Design review of a minibinder against a Halobacteriales DUF4326 protein

The binder covered a surface made mostly of loops on a DUF4326 domain-containing protein from Halobacteriales. Arginines, a lysine and aspartates lay there among a glycine-containing loop and an exposed tryptophan. All structures were computed, and changes in binding were judged from those predictions, without laboratory measurement.

Target sequence: MTEKQTTLTGEIQTRLVNQRNTDAYDVDIGRADGGTSHMMNTEIGEPGWLGNPYPVSDYSREESIANYREDFLARVDQDEAFREAVEDLRGRTLACWCKPKPCHGDVILEYLRE

Starting binder, 94 residues: SVLENFGYINENFDKIKEYLAQGKSPQAVNKKFDAIQQLLEDMAEDIREDPKNRKANLAILLAIKARLDLFAGVKSPSREGVLKLLNRMIGELQ

The binder's helix 2 made most of the contacts, with helices 1 and 4 contributing at the margins. Each candidate was built from, and compared with, the best design so far, called the baseline. Every replacement was in the binder.

Candidate 1 combined D34→F, E41→K and R88→N. D34 had packed on target A32 and hydrogen-bonded to the backbone of target D33 and G34, while E41 and R88 had formed salt bridges with target R31 and D58, respectively. The set was predicted to be strongly deleterious, and no reliable complex emerged. Phenylalanine cannot make those hydrogen bonds, and lysine brings positive charge toward an arginine, so several causes were plausible.

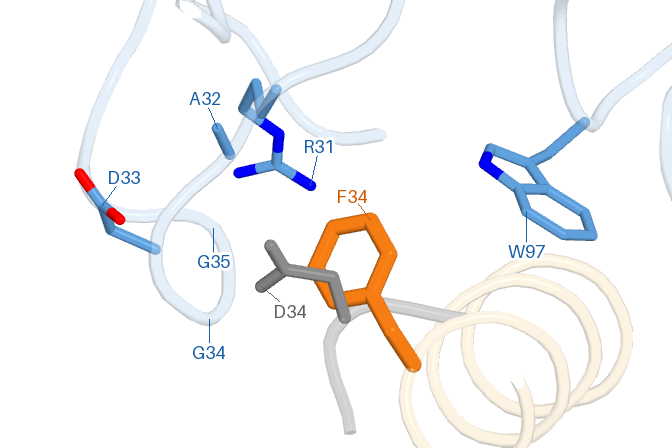
Binder D34→F near target R31, A32, D33 and G34, with the old side chain gray, the new one orange and target residues blue. Dashes in these pictures mark polar contacts in a single prediction; the text counts only contacts that most of the models share.

Candidate 2 made E41→Q and E45→R in helix 2. E41 had paired with target R31 and rested on target S57; E45 had packed on target V56 and bridged to target R61 and K101. The prediction was severely deleterious, with the binder's placement uncertain. An arginine facing the basic R61 and K101 was a likely source of repulsion.

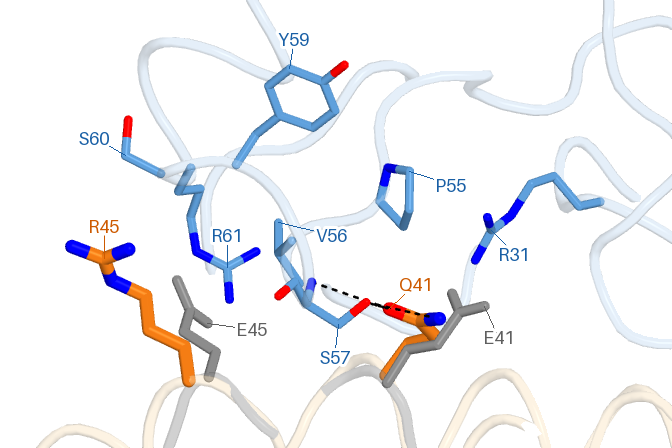
Binder E41→Q and E45→R with target R31, V56, S57 and R61.

Candidate 3 introduced D34→V, P77→R and L85→T. D34 had bonded to the target's D33–G34 backbone, which P77 only grazed, and L85 had brushed target S57. This too was predicted to be highly deleterious and gave no dependable pose. Valine lacks hydrogen-bond acceptors in its side chain and suits helices poorly, though its share of the loss was unknown.

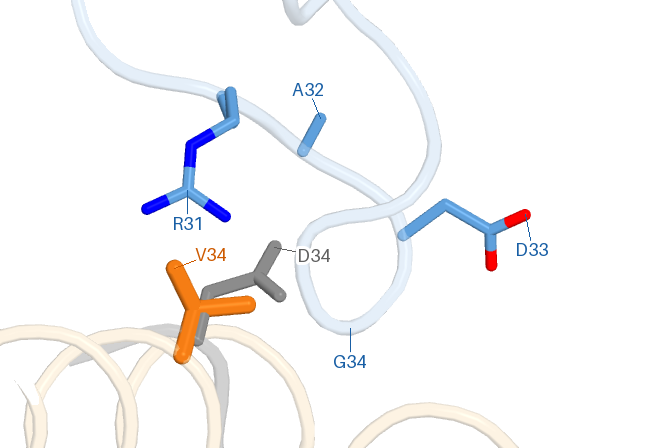
Binder D34→V beside target R31, A32, D33 and G34.

Candidate 4 paired K31→L with S78→K. K31 had hydrogen-bonded to target Y25 and formed a salt bridge with target D28, and S78 had bonded to the backbone of target G34. The predicted effect was strongly deleterious, and the complex could not be placed with confidence. Leucine may have suited its polar neighbours poorly, or lysine may have crowded the target loop.

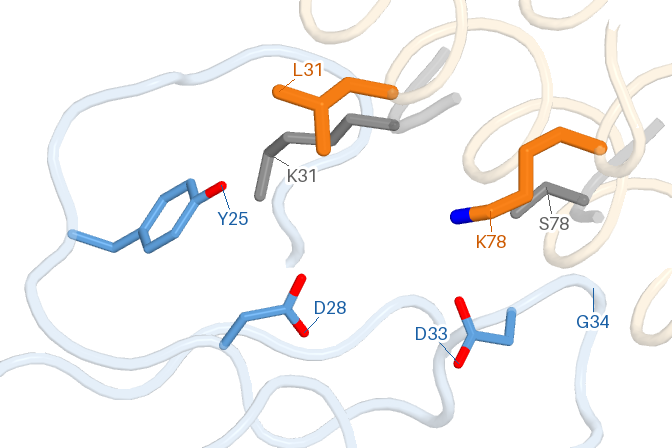
Binder S78→K and K31→L with target Y25, D28, D33 and G34.

Candidate 5 carried E41→K and R48→A. E41 had been the partner of target R31, and R48 had reached the backbone of target V56. Together they were predicted to be very deleterious, leaving no trustworthy pose. Charge reversal next to R31 was a reasonable suspect, although a backbone hydrogen bond was also removed.

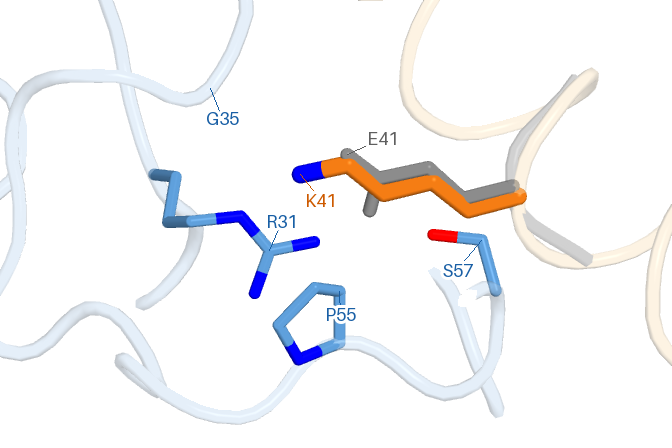
Binder E41→K, laid onto the earlier design's pose, near target R31, P55 and S57.

Candidate 6 tested Q38→N and R48→E. Q38 had lain against target W97, and R48 had hydrogen-bonded to the target's V56 backbone. The pair was predicted to be neutral and was not kept. N38 still packed on W97, whereas E48 found no stable partner, and binder E41 and A44 left target S57. The R48 bond thus appeared dispensable, which pointed toward the lysine in candidate 5.

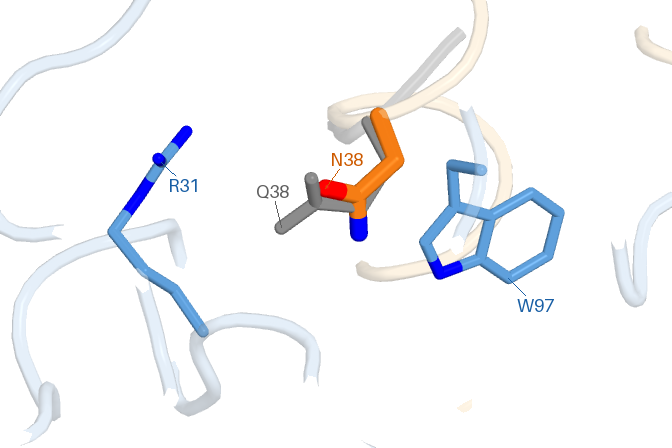
Binder Q38→N beside target R31 and W97.

Candidate 7 made K31→N and E41→I, at residues that had formed salt bridges with target D28 and R31, respectively. The predicted result was neutral, so the baseline stood. N31 made no lasting contact, but I41 packed on target P55 and S57, and binder E4 gained a salt bridge with target R20. Neither original bridge seemed essential, perhaps because the new contacts compensated.

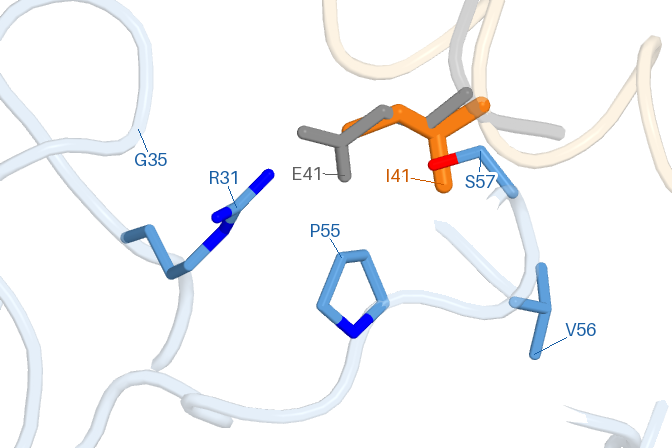
Binder E41→I with target R31, P55, V56 and S57.

Candidate 8 combined E41→A, D42→S and E45→Q. E41 had paired with target R31, and D42 and E45 with target R61 and K101. The change was predicted to be deleterious. The new side chains only skimmed the surface, and binder N30, R48 and S78 lost their hydrogen bonds. Neutralizing this acidic stretch probably removed much of the attraction to the target's basic patch.

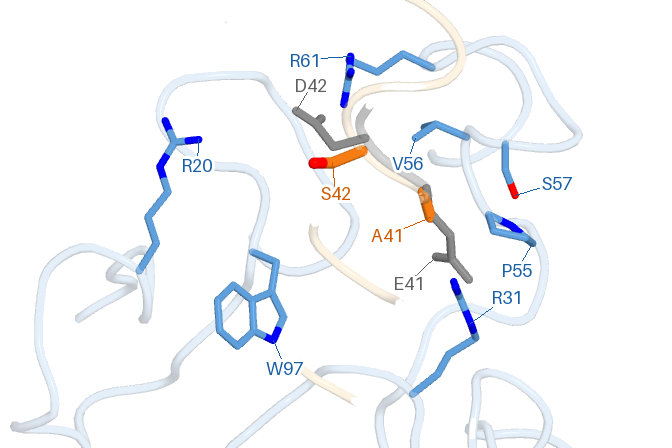
Binder E41→A and D42→S facing target R31, V56, R61 and W97.

Candidate 9 brought together N5→H, L39→R and D42→Y. N5 had hydrogen-bonded to target R20, L39 had packed on target W97, and D42 had bridged to target R61 and K101. A large deleterious effect was predicted, with no well-defined binding mode. Adding a positive charge and removing a negative one probably both clashed with this basic region.

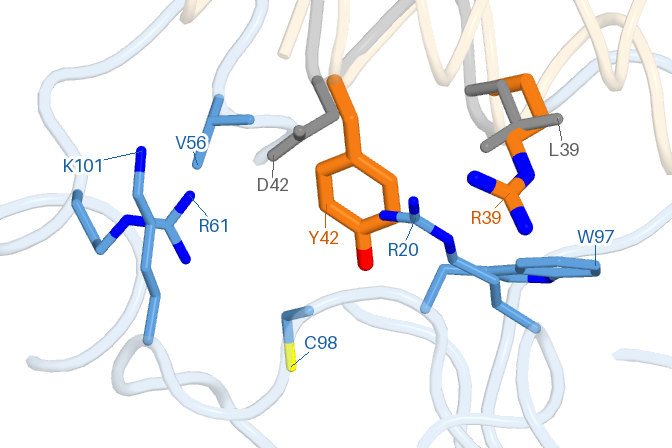
Binder D42→Y and L39→R near target R20, R61, W97 and K101.

Candidate 10 introduced N30→K, Q37→T and R48→I. N30 had hydrogen-bonded to target D33, Q37 had packed on target G34, and R48 had bonded to the target's V56 backbone. The combination was predicted to be deleterious. K30 gained a salt bridge with D33, but T37 scarcely reached G34, I48 had no steady partner, and binder E45 lost target K101. The new ion pair apparently did not offset the scattered losses.

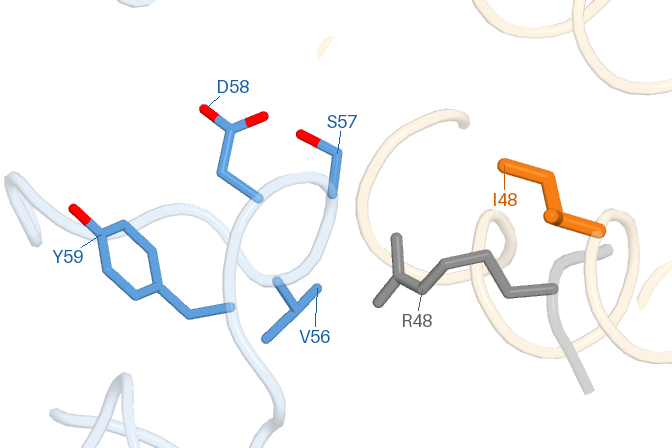
Binder R48→I beside target V56, S57, D58 and Y59.

Candidate 11 made N5→Y and L85→W. N5 had bonded to target R20, and L85 had lain just within reach of target S57. The prediction was strongly deleterious, and no convincing pose was found. Either ring might have disturbed the interface or the binder's own packing, but the contacts did not settle this.

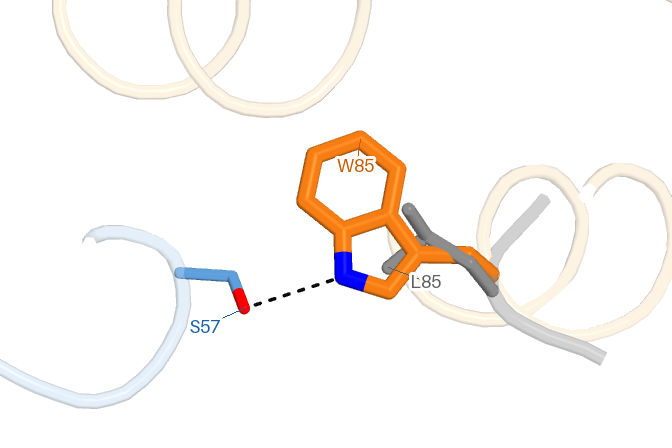
Binder L85→W near target S57.

Candidate 12 paired L39→E with S78→G. L39 had packed on target W97, and S78 had hydrogen-bonded to the backbone of target G34. The pair was predicted to be beneficial and became the baseline. E39 formed a salt bridge with target R20, G78 only brushed target D33 and G34, and binder P77 now packed on D33. Better charge matching, extra room for the target loop, or both may have helped.

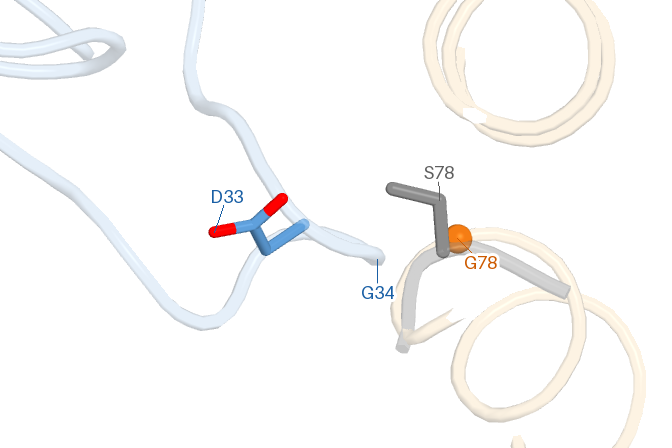
Binder S78→G next to target D33 and G34.

Candidate 13 combined D34→Y, A35→M and A44→Y. D34 had held the target's D33–G34 backbone, while A35 and A44 had packed on target W97 and S57, respectively. The set was predicted to be markedly deleterious. M35 and Y44 kept those partners, but Y34 bonded instead to the backbone of target R31, and binder N30 lost target D33. The added bulk may have spoiled a close fit.

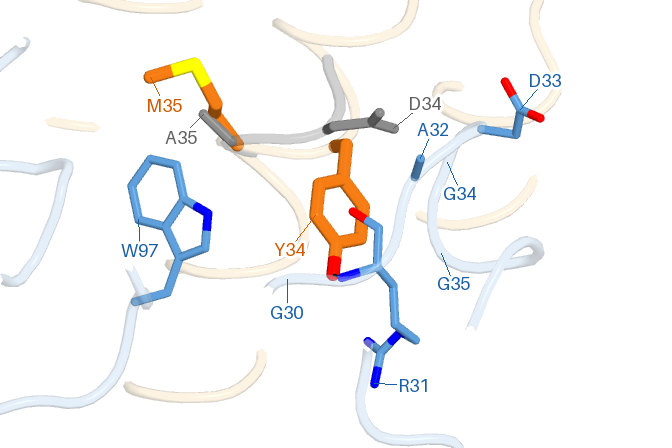
Binder D34→Y and A35→M with target R31, D33, G34 and W97.

Candidate 14 made N30→R and D34→E. N30 had hydrogen-bonded to target D33, and D34 had packed on target A32 while bonding to the adjacent backbone. The predicted outcome was strongly deleterious. E34 kept the backbone bonds but not the A32 packing, R30 hardly met D33, and binder P77 lost its packing there. This loop seemed to favor short side chains, since even the conservative glutamate did not reproduce aspartate's fit.

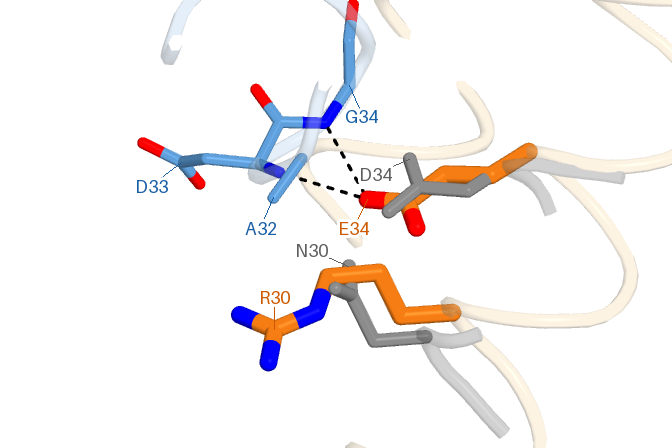
Binder D34→E and N30→R beside target A32, D33 and G34.

Candidate 15 introduced N12→D, Q38→Y and P77→A. N12 had no stable target contact, Q38 had packed on target W97, and P77 on target D33. These were predicted to be beneficial, and all were carried forward. Y38 packed on target R31 as well as W97 and hydrogen-bonded to the R31 backbone; A77 retained D33, and D12 had no steady partner in this model. The tyrosine's ring and hydroxyl offered the clearest explanation, though it was not tested alone.

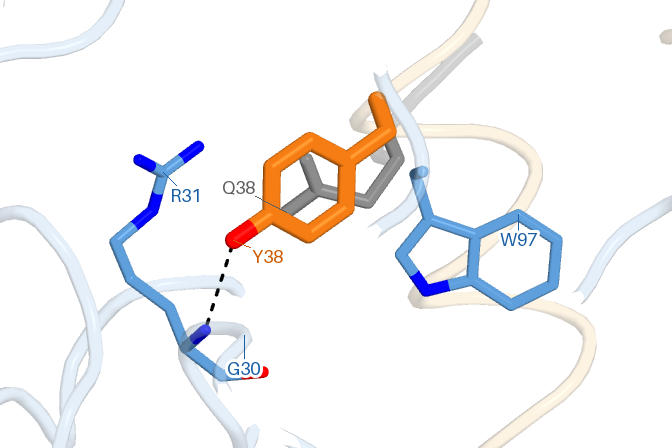
Binder Q38→Y with target G30, R31 and W97.

Candidate 16 carried K31→H and D50→N. In the baseline, K31 had hydrogen-bonded to target Q19 and Y25 and bridged to target D28, while D50 sat in a loop without a steady target contact. The change was predicted to be beneficial, making this the baseline. H31 hydrogen-bonded to Q19 and D28, binder E45 regained target V56, and N50 stayed unengaged. The more rigid histidine may have suited this polar site, but the contacts did not clearly explain the gain.

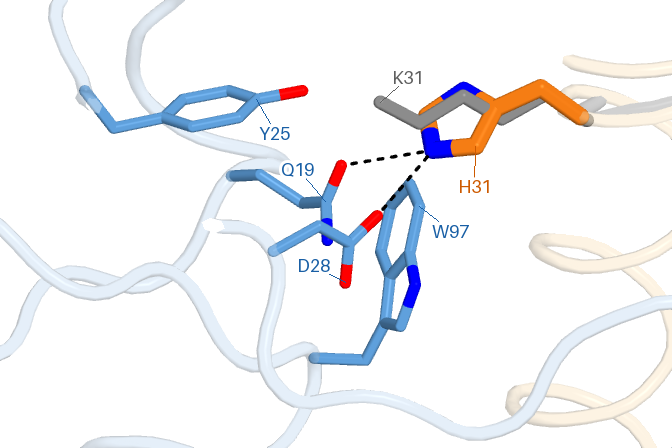
Binder K31→H near target Q19, Y25 and D28.

Candidate 17 combined Q37→N, E41→R and R88→S. Q37 had grazed target G34, and E41 and R88 had formed salt bridges with target R31 and D58, respectively. A strongly deleterious effect was predicted. N37 bonded to the G34 backbone and R41 to target S57, but R41 lay close to R31 and S88 had no stable partner. Repulsion and the lost ion pairs probably outweighed the new hydrogen bonds.

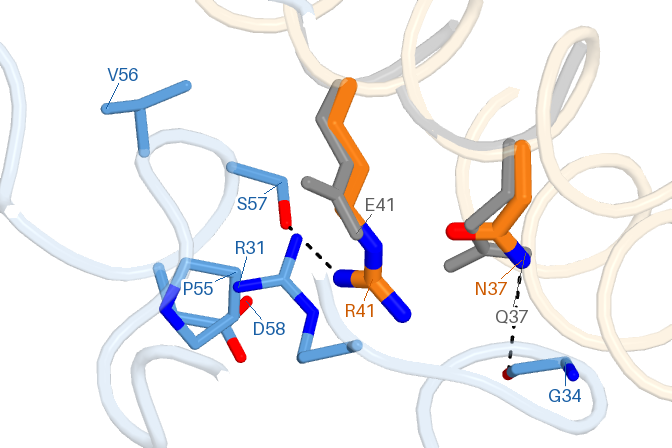
Binder E41→R and Q37→N with target R31, G34, S57 and D58.

Candidate 18 paired E41→K with L85→R. E41 had bridged to target R31 and packed on target P55 and S57, and L85 had lightly contacted S57. The pair was predicted to be highly deleterious. R85 engaged S57 and formed a salt bridge with target D58, but K41 sat near R31, and binder N30 and D34 lost their bonds to target D33. Repulsion from R31 may have shifted the binder off that loop.

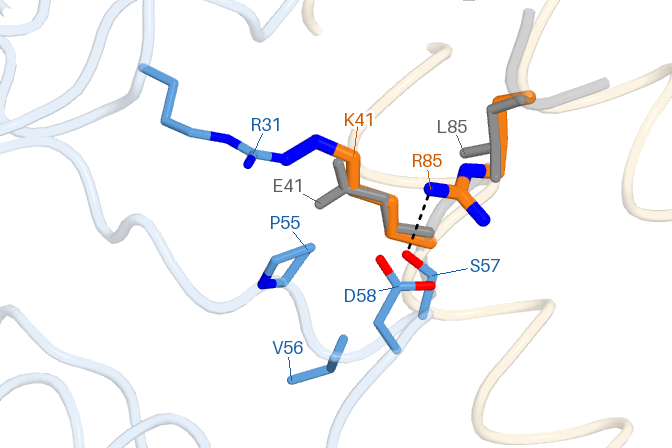
Binder E41→K and L85→R near target R31, S57 and D58.

Candidate 19 made E41→K and G78→L. E41 had again been paired with target R31, and G78 had skimmed target D33 and G34. The prediction was severely deleterious, with no reliable placement. The charge reversal and possible crowding by leucine could each have contributed.

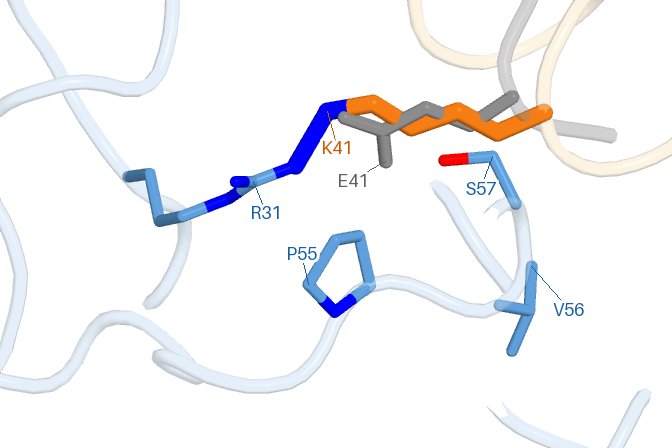
Binder E41→K beside target R31, P55, V56 and S57.

The best design overall was candidate 16, which carried N12→D, K31→H, Q38→Y, L39→E, D50→N, P77→A and S78→G. It was predicted to be far better than the start, with a confidently modelled interface in which binder D12 also formed a salt bridge with target R20.

Final binder: SVLENFGYINEDFDKIKEYLAQGKSPQAVNHKFDAIQYELEDMAEDIRENPKNRKANLAILLAIKARLDLFAGVKSAGREGVLKLLNRMIGELQ

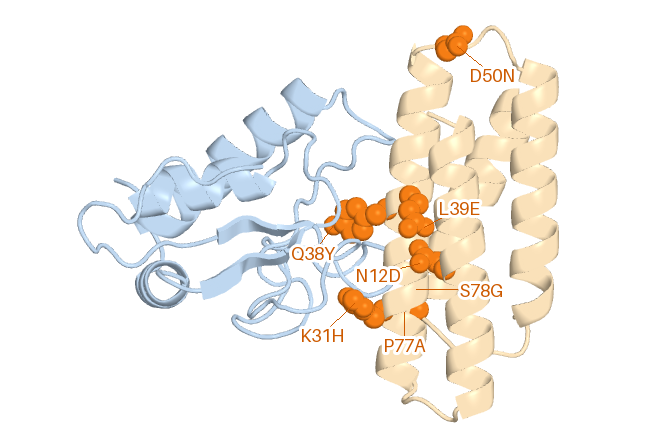
The final complex, with the target pale blue, the binder pale orange and side chains that differ from the start as orange spheres.

No replacement was tested alone, so these preferences were inferred from combinations. The predictions favored an acidic helix 2 against the target's basic residues: binder E39 toward target R20, E41 toward R31, and D42 and E45 toward the R61–K101 patch. Binder position 41 tolerated isoleucine, but every candidate with lysine or arginine there was predicted to be strongly deleterious. At target W97, the favored design placed a small A35 and an aromatic Y38, which also reached target R31.

Along the target's A32–G34 loop, the predictions favored compact side chains: binder N30 and D34 for hydrogen bonding, and A77 and G78 for a close approach. Every candidate that replaced D34 fared much worse, despite that residue's proximity to the like-charged target D33. At the margins, the favored design had a polar H31 facing target Q19 and D28 and kept R88 against target D58, while binder R48 appeared more negotiable. The predictions argued against positive charge at binder positions 39, 41 and 45, against neutralizing the acidic stretch, and against long side chains at 30, 34 and 78.